# Mutating a minibinder against an iron-sulfur cluster assembly accessory protein

The binder covered a short, largely hydrophobic helix on its target, along with a strand bearing a glutamate and several nearby loops. That target was an iron-sulfur cluster assembly accessory protein from Planctomycetota.

Target sequence: MSETTQAQSETQTTGEKKPSFRDRAKPATESFGVRLSEKAAEQIKAILERDNYPDTMYLFVGVKGGGCSGLQYVLDLRDEAHAPVADTDEVFESQGIHIVCDLKSYVVGNLTGTLIDYQDGGLMGSGFVFKNPNAKHACGCGSSYSA

Starting 94-residue minibinder: NHAEKALELLRKFLRAFEELGNEEAYRLLKEIFERNLPKFVRLFYEDEEDDEEMSEEEFEKYLKGMINYLRGEFRAHYGGNPKDEDRLFDEFLQ

Computed backbone of the complex, before any changes:
Amino acid sequence: MSETTQAQSETQTTGEKKPSFRDRAKPATESFGVRLSEKAAEQIKAILERDNYPDTMYLFVGVKGGGCSGLQYVLDLRDEAHAPVADTDEVFESQGIHIVCDLKSYVVGNLTGTLIDYQDGGLMGSGFVFKNPNAKHACGCGSSYSA
Amino acid sequence: NHAEKALELLRKFLRAFEELGNEEAYRLLKEIFERNLPKFVRLFYEDEEDDEEMSEEEFEKYLKGMINYLRGEFRAHYGGNPKDEDRLFDEFLQ
């Protein structure tokens, strides 16, 4: 009946009309946004599947003060149910993964064009590495830099 | 205050961009700037608990970061060859 249809529309309009932050994601490229290598994306997808993370997860990328060069990368899996994405946060998509940067990190850290790669095995072990074309002084460990 | 100074400098940059004579590029950059203006203003006013005045070095980082932000958005949407525009971005970022 029309009441059921109206209720579904109103419910979907209210819930569905509150757009997901994913709707404003912009594709990341070599010159725009923050992107993942295939290896990095595979690792993130494997973690999400292995640990049964909900589909509300997103990848947070940012910077904080500290480290040997003044800024330190932050890479974190967050759940939008507990860590909502702000309207001012920048949202990118790479390799099917949504990447969220707070505005201050993106601007002050000069993160545009950053590639997040994954180093598989070796002397230092496995881990994510950041390749930021705007970094002026990067620490040898790859986790801090000056912008 | 630093927000007003930054906006004045960004508007001067936009005027220099307009003077390059590429109307399509100018209108695109102006739209990007105007759309993001509230965000840029918030970067200067977001923390009332911070009593420390921003140093000139910190101000320069914010301003250059904003120009790089605008450059990224511009490059993502502009379909032409932006040689003169890229040179102007580079000059401001020095």

From binder helix 2, Lys39 formed a salt bridge with target Glu90, and Leu43 lay against the target helix. From binder helix 3, Tyr62 met target Val108, Asn68 and Tyr69 hydrogen-bonded to target Asn110 and Glu90 respectively, and Glu73 and Ala76 rested on target Phe32.

All structures and changes in binding were computed, and none was checked by experiment. Each mutant was compared with the baseline, meaning the best design so far.

1. The mutation p.Leu43Phe was predicted to weaken binding. In helix 2, leucine had touched target Leu103, Lys104 and Val107; phenylalanine kept the last two but traded Leu103 for Val108. Both side chains are hydrophobic, so the flat, larger ring probably fitted the shape of this patch less well.

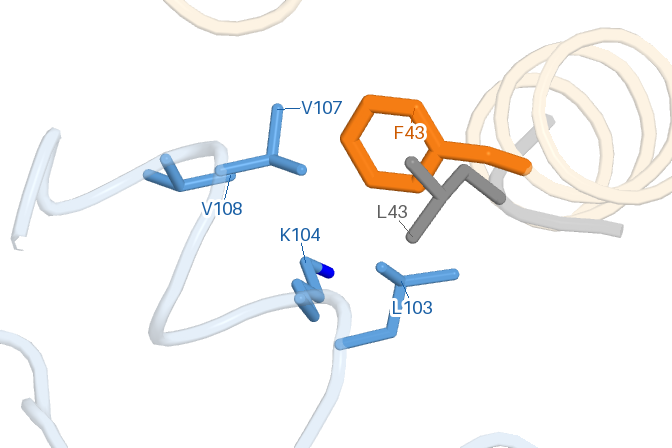
Binder p.Leu43Phe, with the old side chain gray, the new one orange, and target Leu103, Lys104, Val107 and Val108 blue. Throughout, dashed lines are the polar contacts of just the one model drawn; only those that persist from model to model count as bonds in the text.

2. With p.Arg42Tyr/p.Glu73Ser, computed binding hardly moved, and the baseline stayed. Tyrosine in helix 2 settled against target Thr88, which arginine had only grazed. Serine in helix 3 gave up the salt bridge to target Lys26 and most contact with Phe32, but also removed a negative charge near target Glu90. Gains and losses may have cancelled.

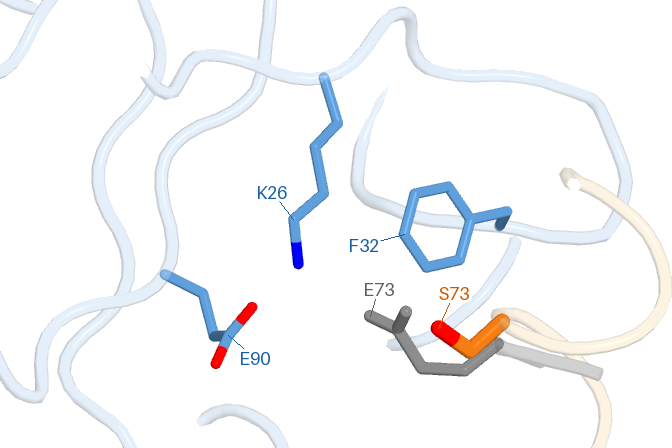
Binder p.Glu73Ser with target Lys26, Phe32 and Glu90.

3. The p.Arg75Lys mutant was predicted to bind more tightly and became the baseline. Arginine at this helix 3 position had no steady partner, whereas lysine lay against target Ser31, perhaps because its slimmer tip suited the loop. Elsewhere, binder Glu73 was no longer close to the like charge of target Glu90, although binder Lys39 now neared target Lys26.

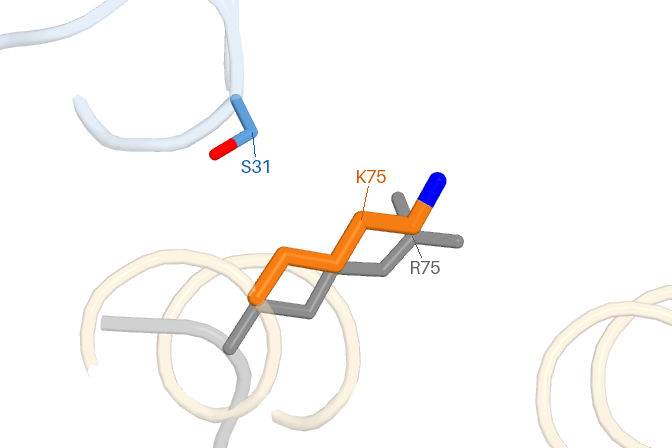
Binder p.Arg75Lys with target Ser31.

4. Computed binding went down with p.Met66Leu/p.Tyr69Val, both in helix 3. Leucine made fuller contact with target Val107 than methionine had. Valine still touched target Tyr106 but lost tyrosine's hydrogen bond and packing with Glu90. That loss seemed the likelier cause, since valine is short and has no hydroxyl, though neither mutation was tried alone.

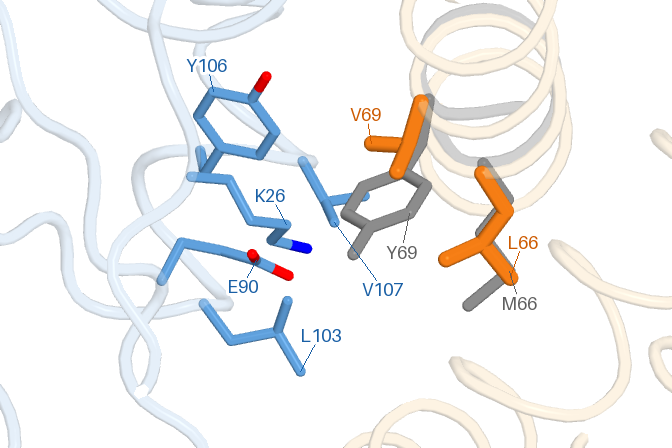
Binder p.Met66Leu/p.Tyr69Val with target Glu90, Tyr106 and Val107.

5. The combination p.Arg42Lys/p.Tyr69Phe/p.Ala76Ser was predicted to be harmless but no help, and was not kept. Lysine loosened the contact with target Thr88, while serine stayed against Phe32. Phenylalanine lost the hydrogen bond to target Glu90, yet its ring lay against Glu90, Leu103 and Tyr106. Set beside the valine result, this suggested that the ring mattered more than the hydroxyl.

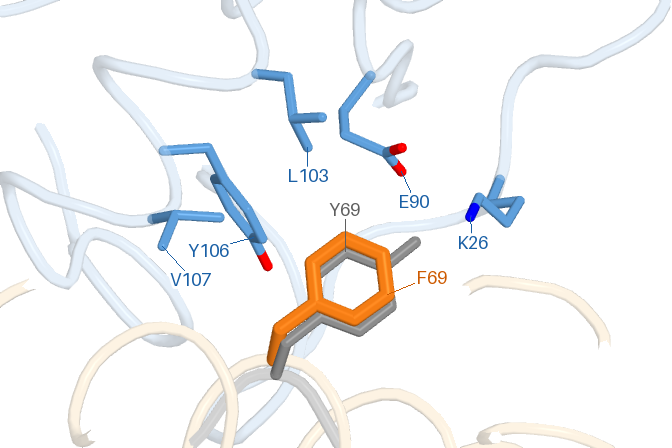
Binder p.Tyr69Phe with target Glu90, Leu103 and Tyr106.

6. Together, p.Lys39His/p.Asn68His/p.Ala76Leu were predicted to weaken binding greatly. The binder could not be placed reliably, so its new contacts were unknown. The original residues had supplied, in order, a salt bridge to target Glu90, a hydrogen bond to Asn110 and contact with Phe32. Histidine, shorter and mostly neutral, would be a poor substitute for lysine, but any of the three mutations could have contributed.

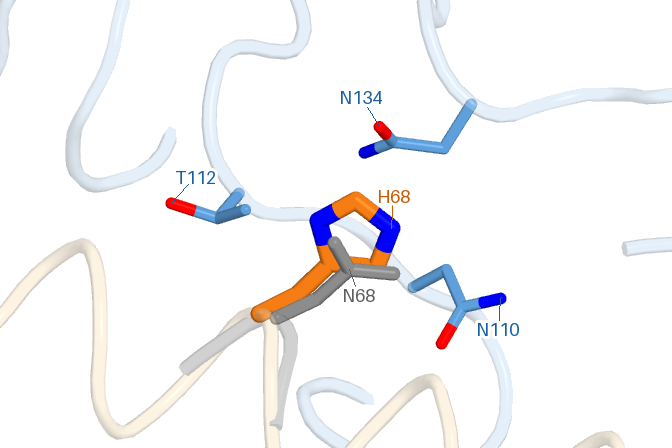
Binder p.Asn68His with target Asn110, Thr112 and Asn134.

7. The p.Lys61Gln/p.Glu73Pro mutant was predicted to bind far more weakly. Where lysine in helix 3 had merely brushed target Val107, glutamine hydrogen-bonded to the backbone of Val108 and touched Val108 and Ala147. Proline kept contact with target Phe32 but lost the salt bridge to Lys26. Lacking a backbone amide hydrogen, it may also have strained helix 3.

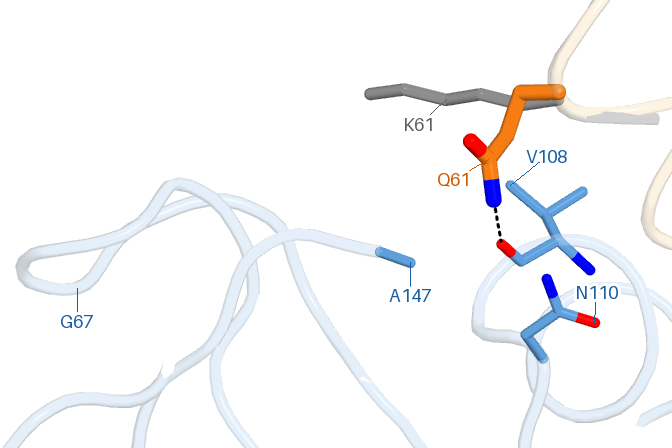
Binder p.Lys61Gln with target Val108, Asn110 and Ala147.

8. On its own, p.Glu73Asn sent computed binding sharply down. Asparagine still rested on target Phe32, but the salt bridge to Lys26 became a hydrogen bond. The charge may have mattered in this baseline, although serine had lost the same bridge in mutant 2 without a net penalty, so the contacts did not fully explain the drop.

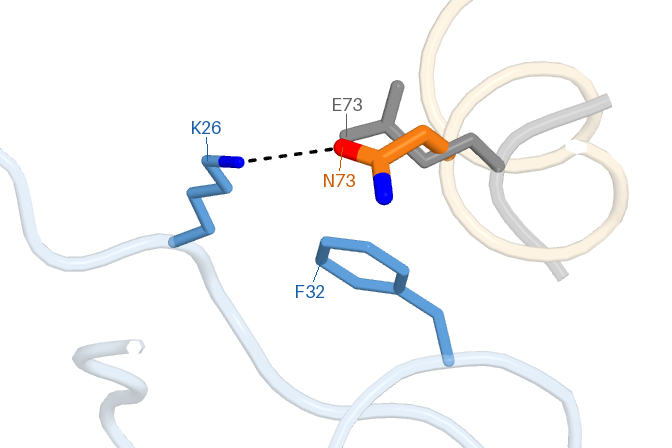
Binder p.Glu73Asn with target Lys26 and Phe32.

9. In helix 3, p.Lys61Phe/p.Tyr62Glu/p.Tyr69His was predicted to be very harmful. No dependable model of the complex emerged. Binder Lys61 had made little contact, but Tyr62 had covered target Lys104 and Val108, and binder Tyr69 had engaged target Glu90 and Tyr106. Replacing both tyrosines with smaller, more polar residues plausibly stripped away too much packing.

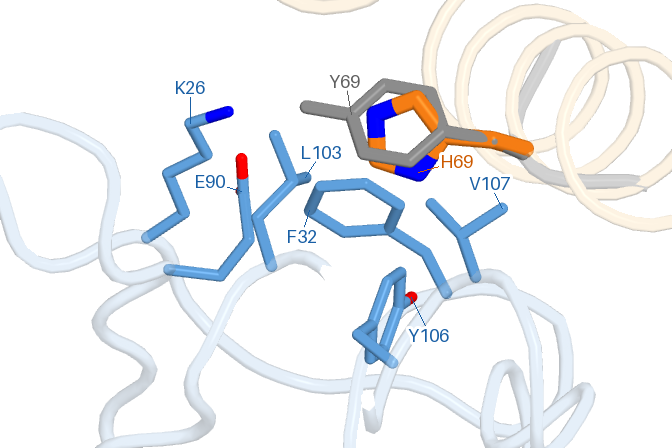
Binder p.Tyr69His, laid onto the earlier design's pose, with target Glu90, Leu103 and Tyr106.

10. The pair p.Lys5Arg/p.Ala76His was predicted to strengthen binding and was carried forward. Position 5, in helix 1, had no lasting target contact before or after. Histidine in helix 3 met target Phe32, as alanine had, and binder Tyr69 gained contact with target Val107. A ring could offer Phe32 more surface than a methyl group, though histidine's contribution was not isolated.

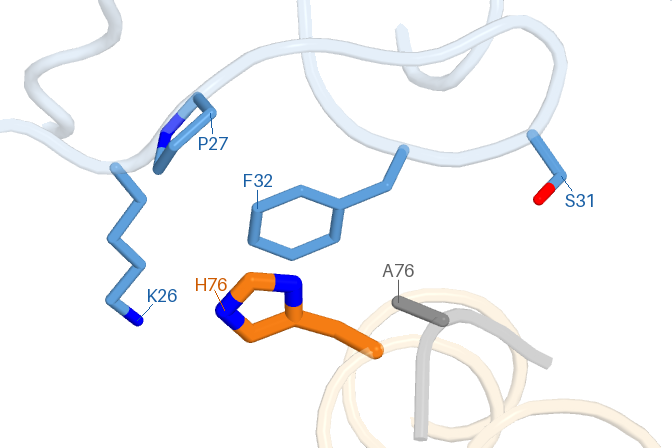
Binder p.Ala76His with target Lys26, Pro27, Ser31 and Phe32.

11. Computed binding went up with p.Tyr45Glu/p.Lys61Ile/p.Glu73Asn, which became the baseline. Position 45 in helix 2 had no steady partner, and position 61 only skimmed target Val108, before and after. Asparagine lost the salt bridge to target Lys26 and most contact with Phe32, while removing a like charge near Glu90; binder Lys39 gained contact with target Thr88. These contacts left the gain largely unexplained. The accompanying mutations, or the nearby binder His76, may have changed the cost of an asparagine that had fared badly in mutant 8.

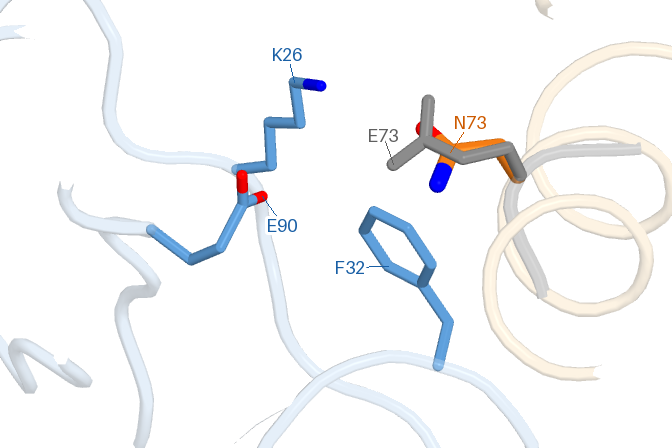
Binder p.Glu73Asn with target Lys26, Phe32 and Glu90.

12. The mutations p.Phe13Leu/p.Met66Leu left predicted binding about the same and were not kept. Position 13 in helix 1 made no stable target contact either way, while binder Leu66 again pressed against target Val107. Possibly offsetting this, binder Tyr62 lost a hydrogen bond to target Lys104, and binder Tyr69 exchanged target Val107 for Leu103.

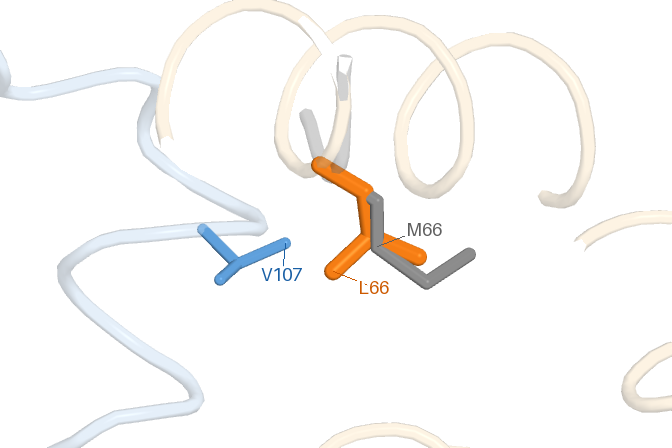
Binder p.Met66Leu with target Val107.

13. The set p.Glu49Arg/p.Lys64Arg/p.Met66Leu was predicted to be helpful and entered the baseline. Position 49 in helix 2 remained without a steady contact, and Leu66 once more met target Val107. In helix 3, Arg64 stayed near the like charge of target Lys136, but now lay against it and hydrogen-bonded to the backbone of target Ala147. Since earlier mutants containing Leu66 had brought no gain, arginine's reach and hydrogen-bond donors offered a plausible, unproven explanation.

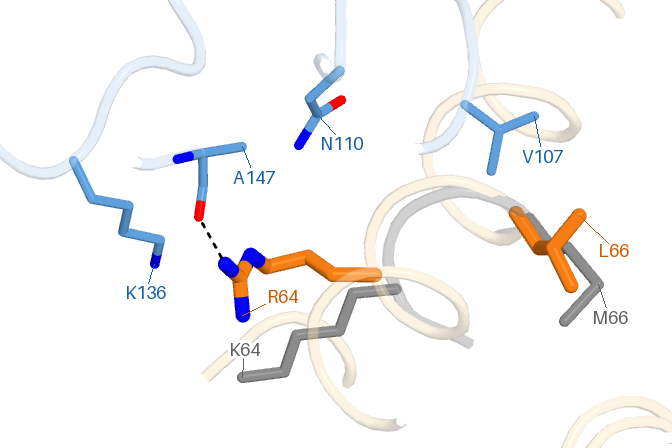
Binder p.Lys64Arg/p.Met66Leu with target Val107, Asn110, Lys136 and Ala147.

14. The p.Leu43Asn/p.Tyr69Arg/p.Lys75Val mutant was predicted to bind much more weakly. Its position on the target was too uncertain to assign contacts. Binder Leu43 and Tyr69 had between them covered target Leu103, Lys104, Tyr106 and Val107, whereas binder Lys75 had only grazed target Ser31. Polar and charged replacements probably suited that largely nonpolar patch poorly, even with target Glu90 nearby to attract arginine.

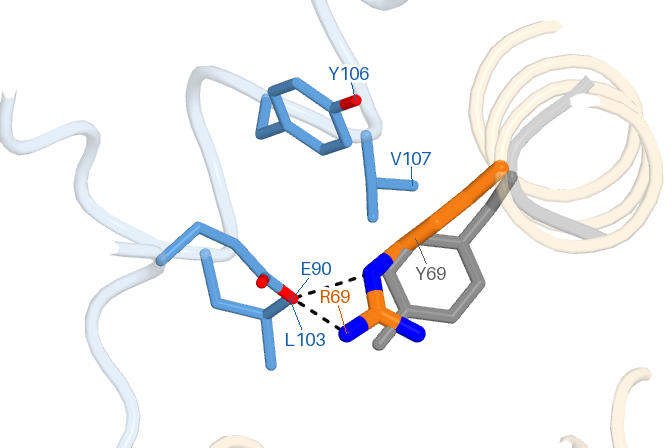
Binder p.Tyr69Arg with target Glu90, Leu103, Tyr106 and Val107.

15. With p.Lys39Arg/p.Tyr62Phe/p.Gly65Thr, computed binding went down steeply. Arginine kept the salt bridge to target Glu90 and hydrogen-bonded to the Thr88 backbone, while phenylalanine stayed on Val108. In helix 3, threonine pressed on target Val107 and Asn110, which glycine had scarcely reached, and hydrogen-bonded to the Val107 backbone. Binder Ile61 lost its contact with target Val108. The contacts, mostly gains, did not explain the outcome, though threonine may have crowded a closely fitting spot.

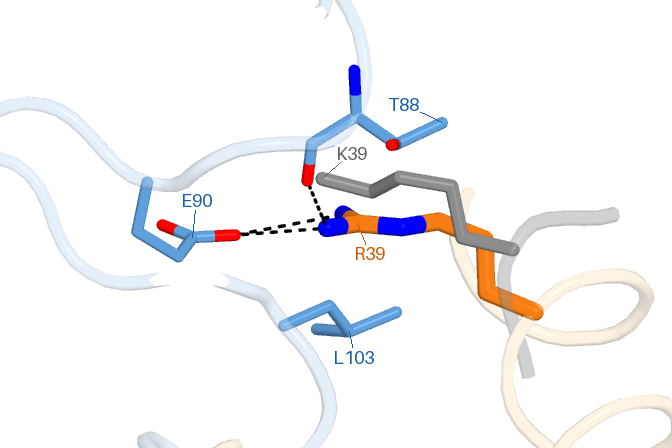
Binder p.Lys39Arg with target Thr88, Glu90 and Leu103.

The best design was mutant 13, which had a confidently modelled interface and was predicted to bind far more tightly than the start. It carried p.Lys5Arg/p.Tyr45Glu/p.Glu49Arg/p.Lys61Ile/p.Lys64Arg/p.Met66Leu/p.Glu73Asn/p.Arg75Lys/p.Ala76His.

Final sequence: NHAERALELLRKFLRAFEELGNEEAYRLLKEIFERNLPKFVRLFEEDERDDEEMSEEEFEIYLRGLINYLRGNFKHHYGGNPKDEDRLFDEFLQ

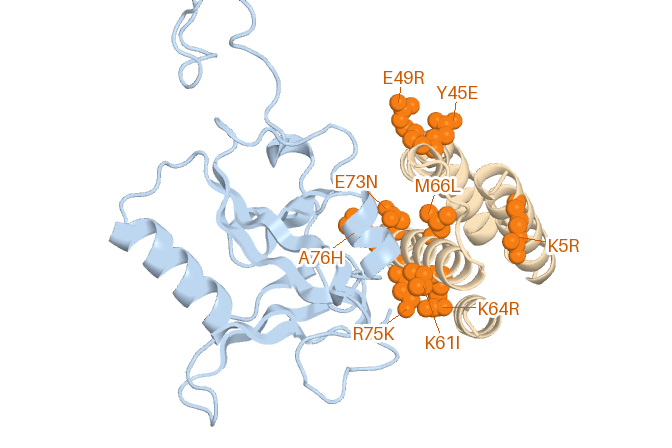
The final complex, with the target pale blue, the binder pale orange and side chains that differ from the start as orange spheres.

Overall, the predictions favored a hydrophobic cover for the target helix: binder Leu43 and Leu66 on target Val107, binder Ile61 and Tyr62 on target Val108, and a tyrosine or phenylalanine ring at binder position 69 over target Leu103 and Tyr106. Polar partners surrounded that cover. Binder Lys39 and Asp47 formed salt bridges with target Glu90 and Lys104, while binder Asn68 and Arg64 hydrogen-bonded to target Asn110 and the Ala147 backbone. Toward the target loop bearing Lys26, Ser31 and Phe32, the favored binder residues were lysine at 75 and histidine at 76.

The predictions disfavored phenylalanine at binder position 43, along with combinations that put polar residues at 43, glutamate at 62, or valine, histidine or arginine at 69. Combinations that replaced binder Lys39, enlarged Gly65 or put proline in helix 3 also fared poorly, although no single mutation in them could be blamed. Whether position 73 could give up its glutamate appeared to depend on the rest of the binder.